The starting design is a 118-residue nanobody set against a glutathione S-transferase C-terminal domain-containing protein from Gammaproteobacteria.

Starting nanobody: QVQLVESGGGLVRPGGSLRLSCAASGSIFGMLNLGWYRQAPGKQRELVARISVLERTNYADSVKGRFTISRDNAKNAVYLQMNSLKPEDTAVYYCNAELPGYPGVEYWGQGTQVTVSS

Target: MNILTPWAKASCSPPGERRWACLTRQALGDGMLDAAMLARYEGLVRHPKLQSEAWYKAQLEKIHAALDEIERQADILEALPLEIGTLTLGCALGYLDFRFPELDWRRDHPQAERWFAKFDHQPAMAATRPHV

Predicted complex (target, then binder):
């Protein structure tokens, strides 16, 4: 399989100040995904007598904080190319649609919604990704 | 398993107020999103108000400023304060609960009738 080059190019970080911002966006998306996974484990995997409402709430708070930050920078995201930072954020929002549809994350985040709609409508970007 | 029981419905004049209560059973109440829905005769059930685990609220446009949802996790209860009631608010009101992160894990009460009439 020799069509992985587009993924490698998409994962590249820009140099200098732009590289820091890109890696920070990657960390934001990864942190949101981690919080979502931890909330799900607490909800159904942990024995009911051992469940922690405070721990569960803390994970949900992290998701909301990440959504608020994505909303704050959405205009910037619209100008950015596909790279590890924007890809990670888009995947994290898509995961919320899959596992947390009741969150209705778009209601309070209309700018993030506008950006994600362009991301989600990119069949050409999905078609340029390697398929293994 | 969560069971939900509504109370506080009744007959009230236009402009009046009612407070609906929903008592929940079970140990996971603090992990649930809670809401009130209503269904008028011949209409589809519609969202009235929602309060998340984090106490973030959402209201239907038709009730904003008149209705207030709240929750009391110590009492396993969710409330709907309904002020400035209109005949259009006449419906059966249902309590709803859902577990964030698990689509389809959802609980409903049997409903309580609210009638706004002269």
């Amino acid at each position: 399989m020799n069509i992985l080059t587009p993924w490698a190019k998409a994962s590249c970080s820009p140099p200098g100040e732009r590289r820091w911002a890109c890696l920070t966006r990657q960390a934001l998306g990864d942190g949101m995904l981690d919080a979502a996974m931890l909330a799900r484990y607490e909800g159904l995997v942990r024995h009911p007598k051992l469940q922690s409402e405070a721990w569960y709430k803390a994970q949900l708070e992290k998701i909301h904080a990440a959504l608020d930050e994505i909303e704050r920078q959405a205009d910037i995201l619209e100008a950015l190319p596909l790279e590890i930072g924007t890809l990670t954020l888009g995947c994290a929002l898509g995961y919320l649609d899959f596992r947390f549809p009741e969150l209705d994350w778009r209601r309070d985040h209309p700018q993030a919604e506008r950006w994600f709609a362009k991301f989600d409508h990119q069949p050409a970007m999905a078609a340029t990704r390697p398929h293994v | 398993q969560v069971q939900l029981v509504e109370s506080g419905g009744g007959l009230v004049r236009p402009g009046g107020s009612l407070r609906l209560s929903c008592a929940a059973s079970g140990s996971i109440f603090g992990m649930l999103n809670l809401g009130w829905y209503r269904q008028a005769p011949g209409k589809q059930r519609e969202l009235v108000a929602r309060i998340s685990v984090l106490e973030r609220t959402n209201y239907a446009d038709s009730v904003k400023g008149r209705f207030t949802i709240s929750r009391d996790n110590a009492k396993n209860a969710v409330y709907l304060q309904m002020n400035s009631l209109k005949p259009e608010d006449t419906a059966v009101y249902y309590c709803n609960a859902e577990l964030p992160g698990y689509p389809g894990v959802e609980y409903w009460g049997q409903g309580t009738q609210v009638t706004v009439s002269s």

All three binding loops touch a largely helical surface. In the binder's CDR1, M31 rests against target Q51, E53 and Y56. In CDR2, V53 and L54 lie along the target helix bearing K57, L60, E61 and H64, while CDR3 reaches target R40, Y56, R99 and E102. Numbering is sequential along each chain, with no antibody scheme applied. Nothing here is measured: structures and outcomes alike are computed predictions.

## Mutant 1: P100N

P100N makes the nanobody a far weaker predicted binder. The original CDR3 proline sits against target Y56 and hydrogen-bonds to it through the backbone. With asparagine, no reliable pose emerges, so it is only an inference that the site prefers proline's rigid, nonpolar ring.

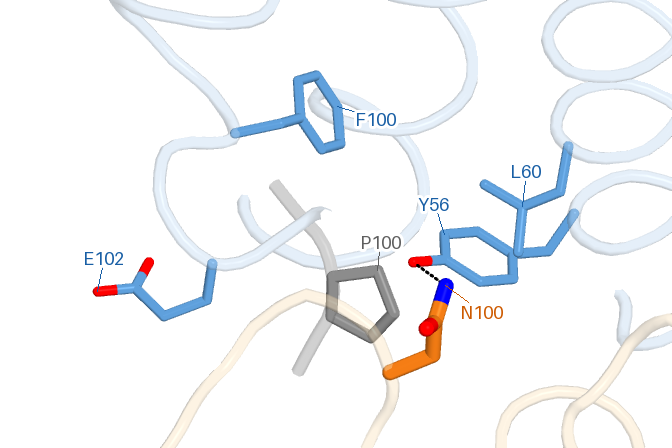
P100N beside target Y56, L60, F100 and E102, with the old side chain gray, the new one orange and target residues blue. Throughout, dashed lines are the polar contacts of just the one model drawn; only those that persist from model to model count as bonds in the text.

## Mutant 2: R56Q and N58T

Relative to the starting design, R56Q with N58T is predicted to disfavor complex formation. In CDR2, R56 originally leans on target H64, and N58 on target R107. The replacements may reach less well, but the mutant's placement is uncertain and their effects cannot be separated.

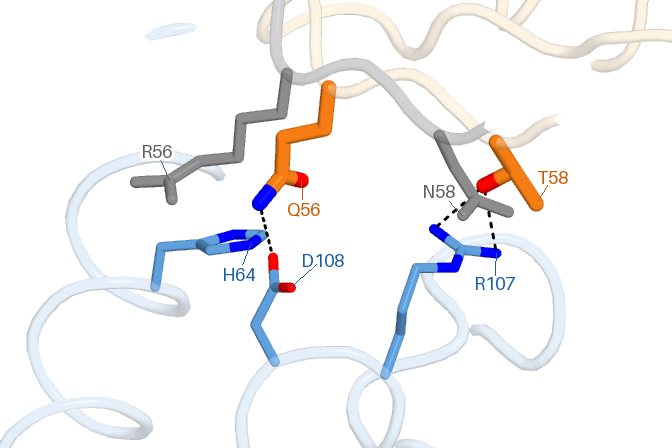
R56Q and N58T with target H64, R107 and D108.

## Mutant 3: R50T

Following R50T, the nanobody is expected to bind less tightly. This CDR2 arginine only grazes target D104, and threonine only grazes target R107. Binder P100 even gains a contact with target L103, so the contacts don't explain the decline.

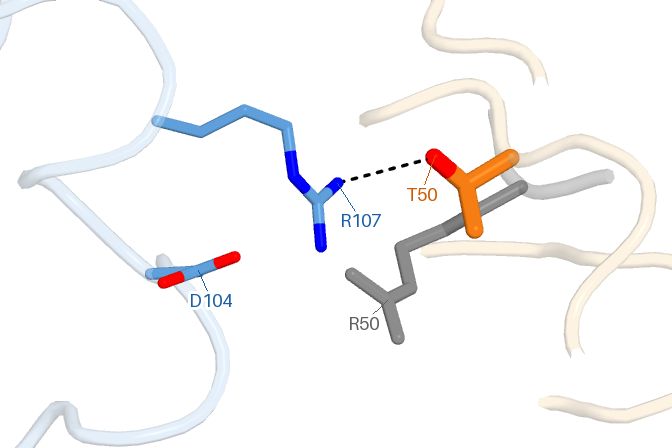
R50T with target D104 and R107.

## Mutant 4: M31F and R56Q

With M31F and R56Q, predicted recognition of the target is poorer than in the starting design. The phenylalanine keeps methionine's partners, adding target S52 and a backbone hydrogen bond to target Y56. The glutamine hydrogen-bonds to target H64.

In the binder's CDR3, G101 gains a backbone hydrogen bond with target R99, but P100 loses its bond to target Y56 and Y102 leaves target G43. Local gains may come at the expense of a neighboring loop.

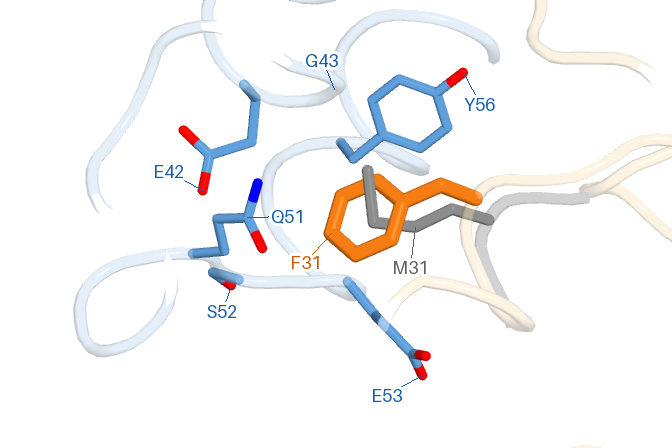
M31F among target E42, G43, Q51, S52, E53 and Y56.

## Mutant 5: V53I and N58K

V53I and N58K together leave a weaker predicted binder. Beforehand, binder V53 nestles against target K57 and L60, and binder N58 against target R107. The mutant cannot be placed with confidence. Isoleucine might crowd the helix, or lysine might repel the target's arginine.

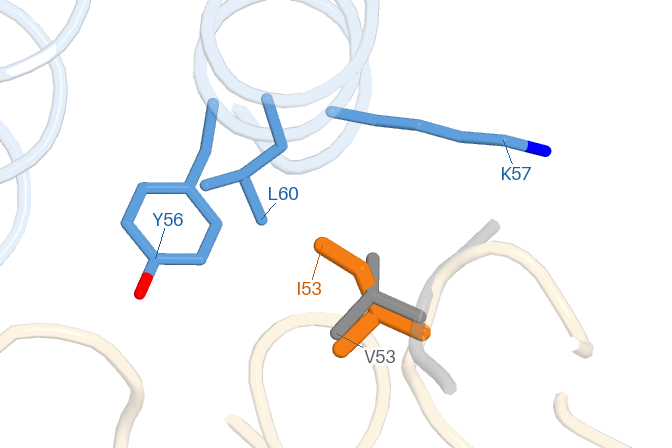
V53I with target Y56, K57 and L60.

## Mutant 6: V53F and Y102L

Compared with the starting design, V53F with Y102L is predicted to strongly disfavor the complex. Binder Y102 originally touches target R40, G43 and L44 and hydrogen-bonds to the R40 backbone, which a leucine side chain cannot do. Phenylalanine may also be too bulky for valine's place against target K57 and L60. There is no dependable pose to distinguish these possibilities.

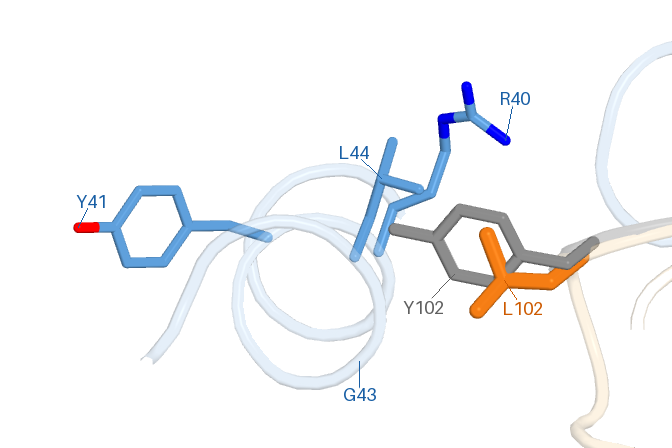
Y102L with target R40, Y41, G43 and L44.

## Mutant 7: P100I

After P100I, the nanobody is expected to hold the target less tightly. Its pose is unresolved, so proline's contacts with target Y56 may not survive. The penalty is milder than with asparagine, suggesting that nonpolar character helps but cannot replace the ring's shape.

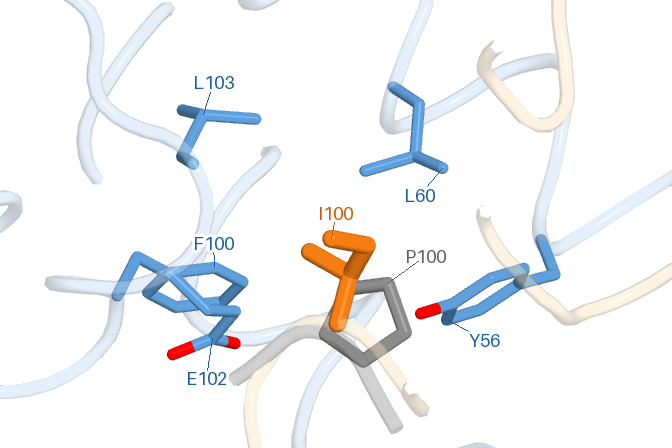
P100I with target Y56, L60, F100, E102 and L103.

## Mutant 8: G30D and P103T

In the G30D and P103T mutant, modelled recognition is far poorer than in the starting design. Binder G30 originally brushes target E53, while binder P103 lies against target R99 and P101. Aspartate could repel that glutamate, and losing glycine or proline could reshape either loop, but no trustworthy structure settles the matter.

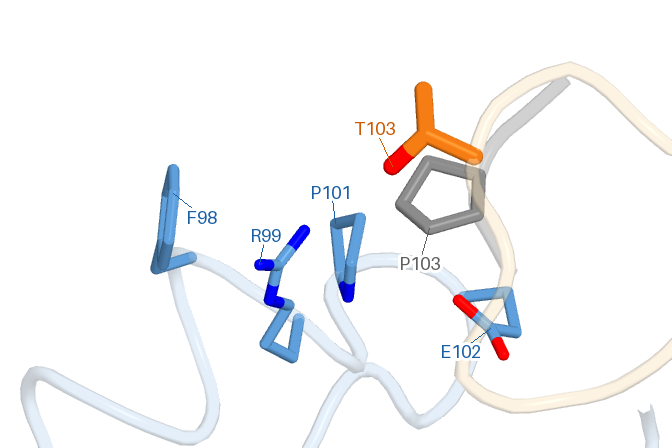
P103T laid onto the earlier design's pose, with target F98, R99, P101 and E102.

## Mutant 9: R56S

R56S leaves the nanobody a weaker binder in the prediction. Serine is probably too short to reproduce arginine's contact with target H64, although the mutant's position is too uncertain to confirm this.

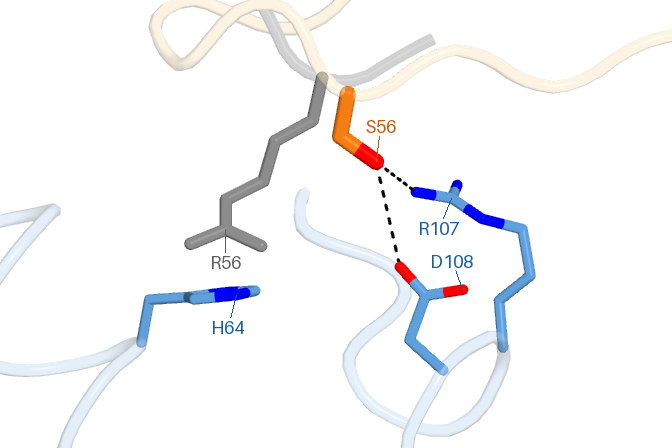
R56S with target H64, R107 and D108.

## Mutant 10: L99D and V105L

Against the starting design, L99D with V105L is computed to make complex formation much less favorable. In CDR3, L99 only skims target Y56 and E102, and V105 has no lasting target contact. With no clear pose for the mutant, these sparse contacts leave the large drop unexplained.

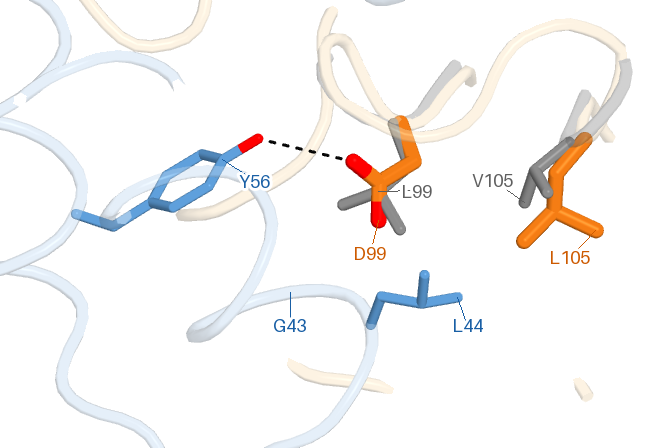
L99D and V105L with target G43, L44 and Y56.

## Mutant 11: N58L and P100K

Following N58L and P100K, predicted binding is much looser. The mutations replace the asparagine against target R107 and the proline against target Y56, and no convincing arrangement results. The earlier proline substitutions make P100K a plausible cause, though N58L may contribute.

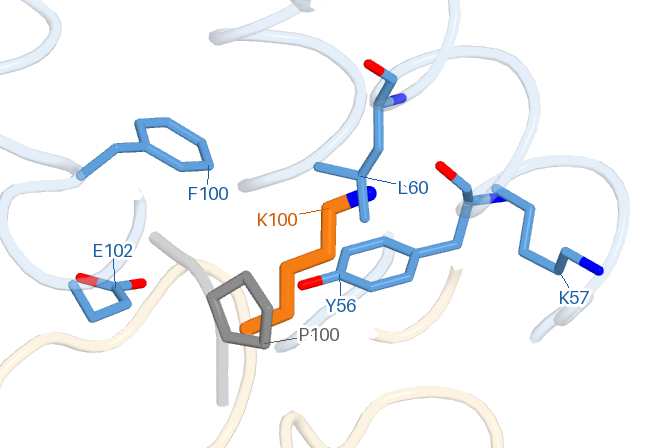
P100K laid onto the earlier design's pose, with target Y56, K57, L60, F100 and E102.

## Mutant 12: I28L

With I28L, predicted recognition improves over the starting design. This CDR1 residue stays at the fringe: isoleucine grazes target Q51, and leucine grazes both Q51 and G43.

Elsewhere, binder M31 gains contact with target E42 and a backbone hydrogen bond to target Y56, and binder L99 settles against target G43. Meanwhile binder L54 leaves target H64, binder Y102 leaves target G43, and binder P100 loses its hydrogen bond to target Y56. Moving a side-chain branch may let the loops seat differently. I28L is carried forward.

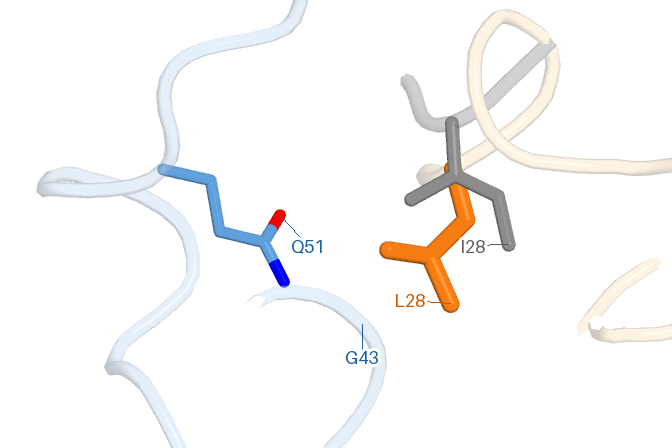
I28L with target G43 and Q51.

## Mutant 13: Y102N and P103D

Adding Y102N and P103D to the I28L design yields a stronger predicted binder. Asparagine keeps tyrosine's contact with target L44 but gives up those with target R40. Where proline rested on target R99 and P101, aspartate forms salt bridges with target R40 and R99, plus a backbone-to-backbone hydrogen bond with R99.

Binder P100 regains its bond to target Y56 and touches target L60. Binder M31 loses its bond to that tyrosine but gains contact with target E53, and binder L99 leaves target L44. Pairing an acid with the arginines plausibly drives the gain, though neither mutation is tested alone. Both are kept.

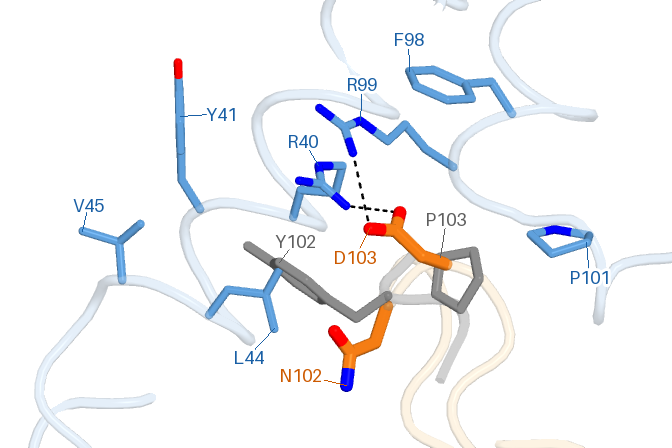
Y102N and P103D with target R40, L44, R99, P101 and their neighbors.

## Mutant 14: L99D

Relative to the best design so far, L99D is predicted to sharply disfavor complex formation. Leucine lies against target G43 and Y56, whereas aspartate makes no sustained contact. Binder P100 loses its bond to target Y56 and its contact with target L60, and binder G101 loses its bond to target R40. A new salt bridge from binder R56 to target D108 does not compensate. The leucine appears to be a hydrophobic support for CDR3, and it stays.

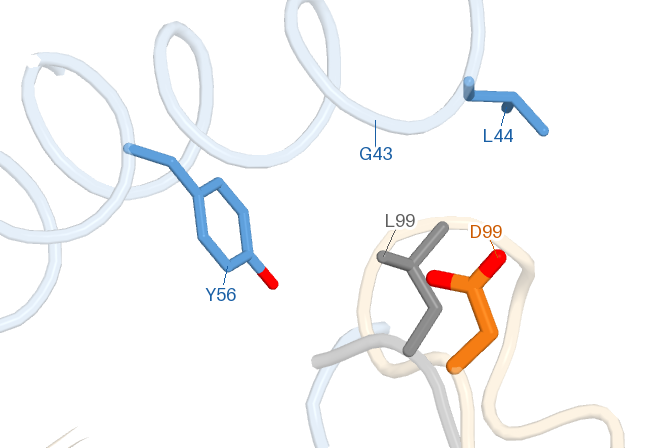
L99D with target G43, L44 and Y56.

## Mutant 15: E106D

Following E106D, the nanobody is expected to bind more tightly than the best design so far. The mutation shortens a CDR3 side chain while preserving its charge. Neither version steadily touches the target, so contacts offer no explanation. E106D is kept.

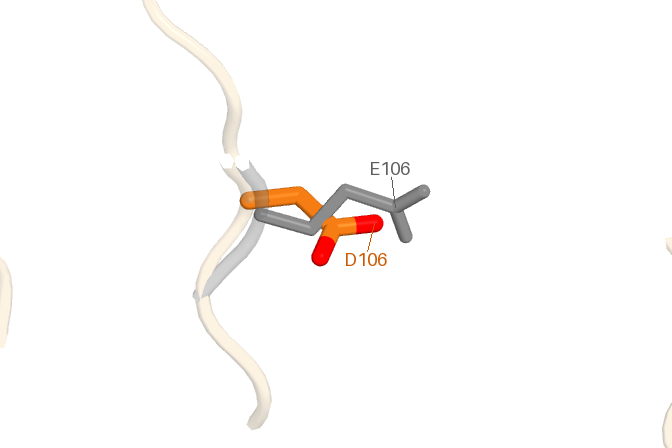
E106D, with no target residue close enough to be drawn.

## What this target wants

The best design overall carries I28L, Y102N, P103D and E106D. It is predicted to bind far better than the starting design, with a confidently modelled interface.

Final nanobody: QVQLVESGGGLVRPGGSLRLSCAASGSLFGMLNLGWYRQAPGKQRELVARISVLERTNYADSVKGRFTISRDNAKNAVYLQMNSLKPEDTAVYYCNAELPGNDGVDYWGQGTQVTVSS

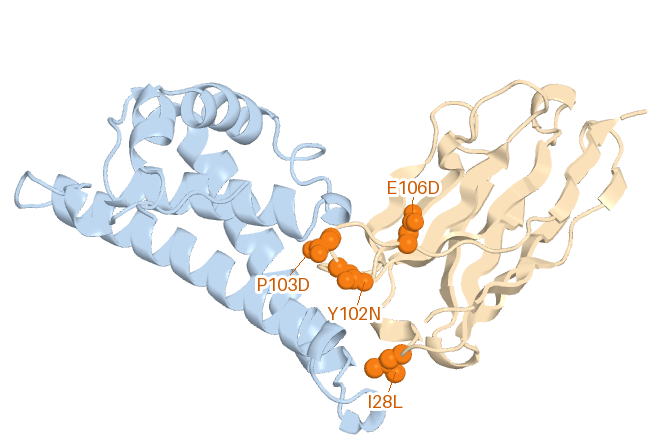
The whole final complex, with the target pale blue, the binder pale orange and side chains that differ from the start as orange spheres.

The predictions favor a CDR3 that combines nonpolar packing with well-placed charge. Binder L99 and P100 sit against target Y56, and the backbone of binder G101 bonds to target R40 and E102. An acidic binder D103 bridges target R40 and R99, accompanied by the compact N102 against target L44.

In the other loops, they favor keeping a flexible M31 against target Q51 and Y56, aliphatic V53 and L54 along target K57 and L60, a long R56 at target H64, and a neutral N58 at target R107. Much of that evidence comes from paired mutations, and L54 is never varied. They also favor binder L28, which finally rests on target Q51 and E53, and the shorter acid at binder position 106.

The clearest things to avoid in the binder, by these predictions, are replacing P100 and putting aspartate at 99. Extra bulk at 31 or 53 also looks unfavorable, though less certainly.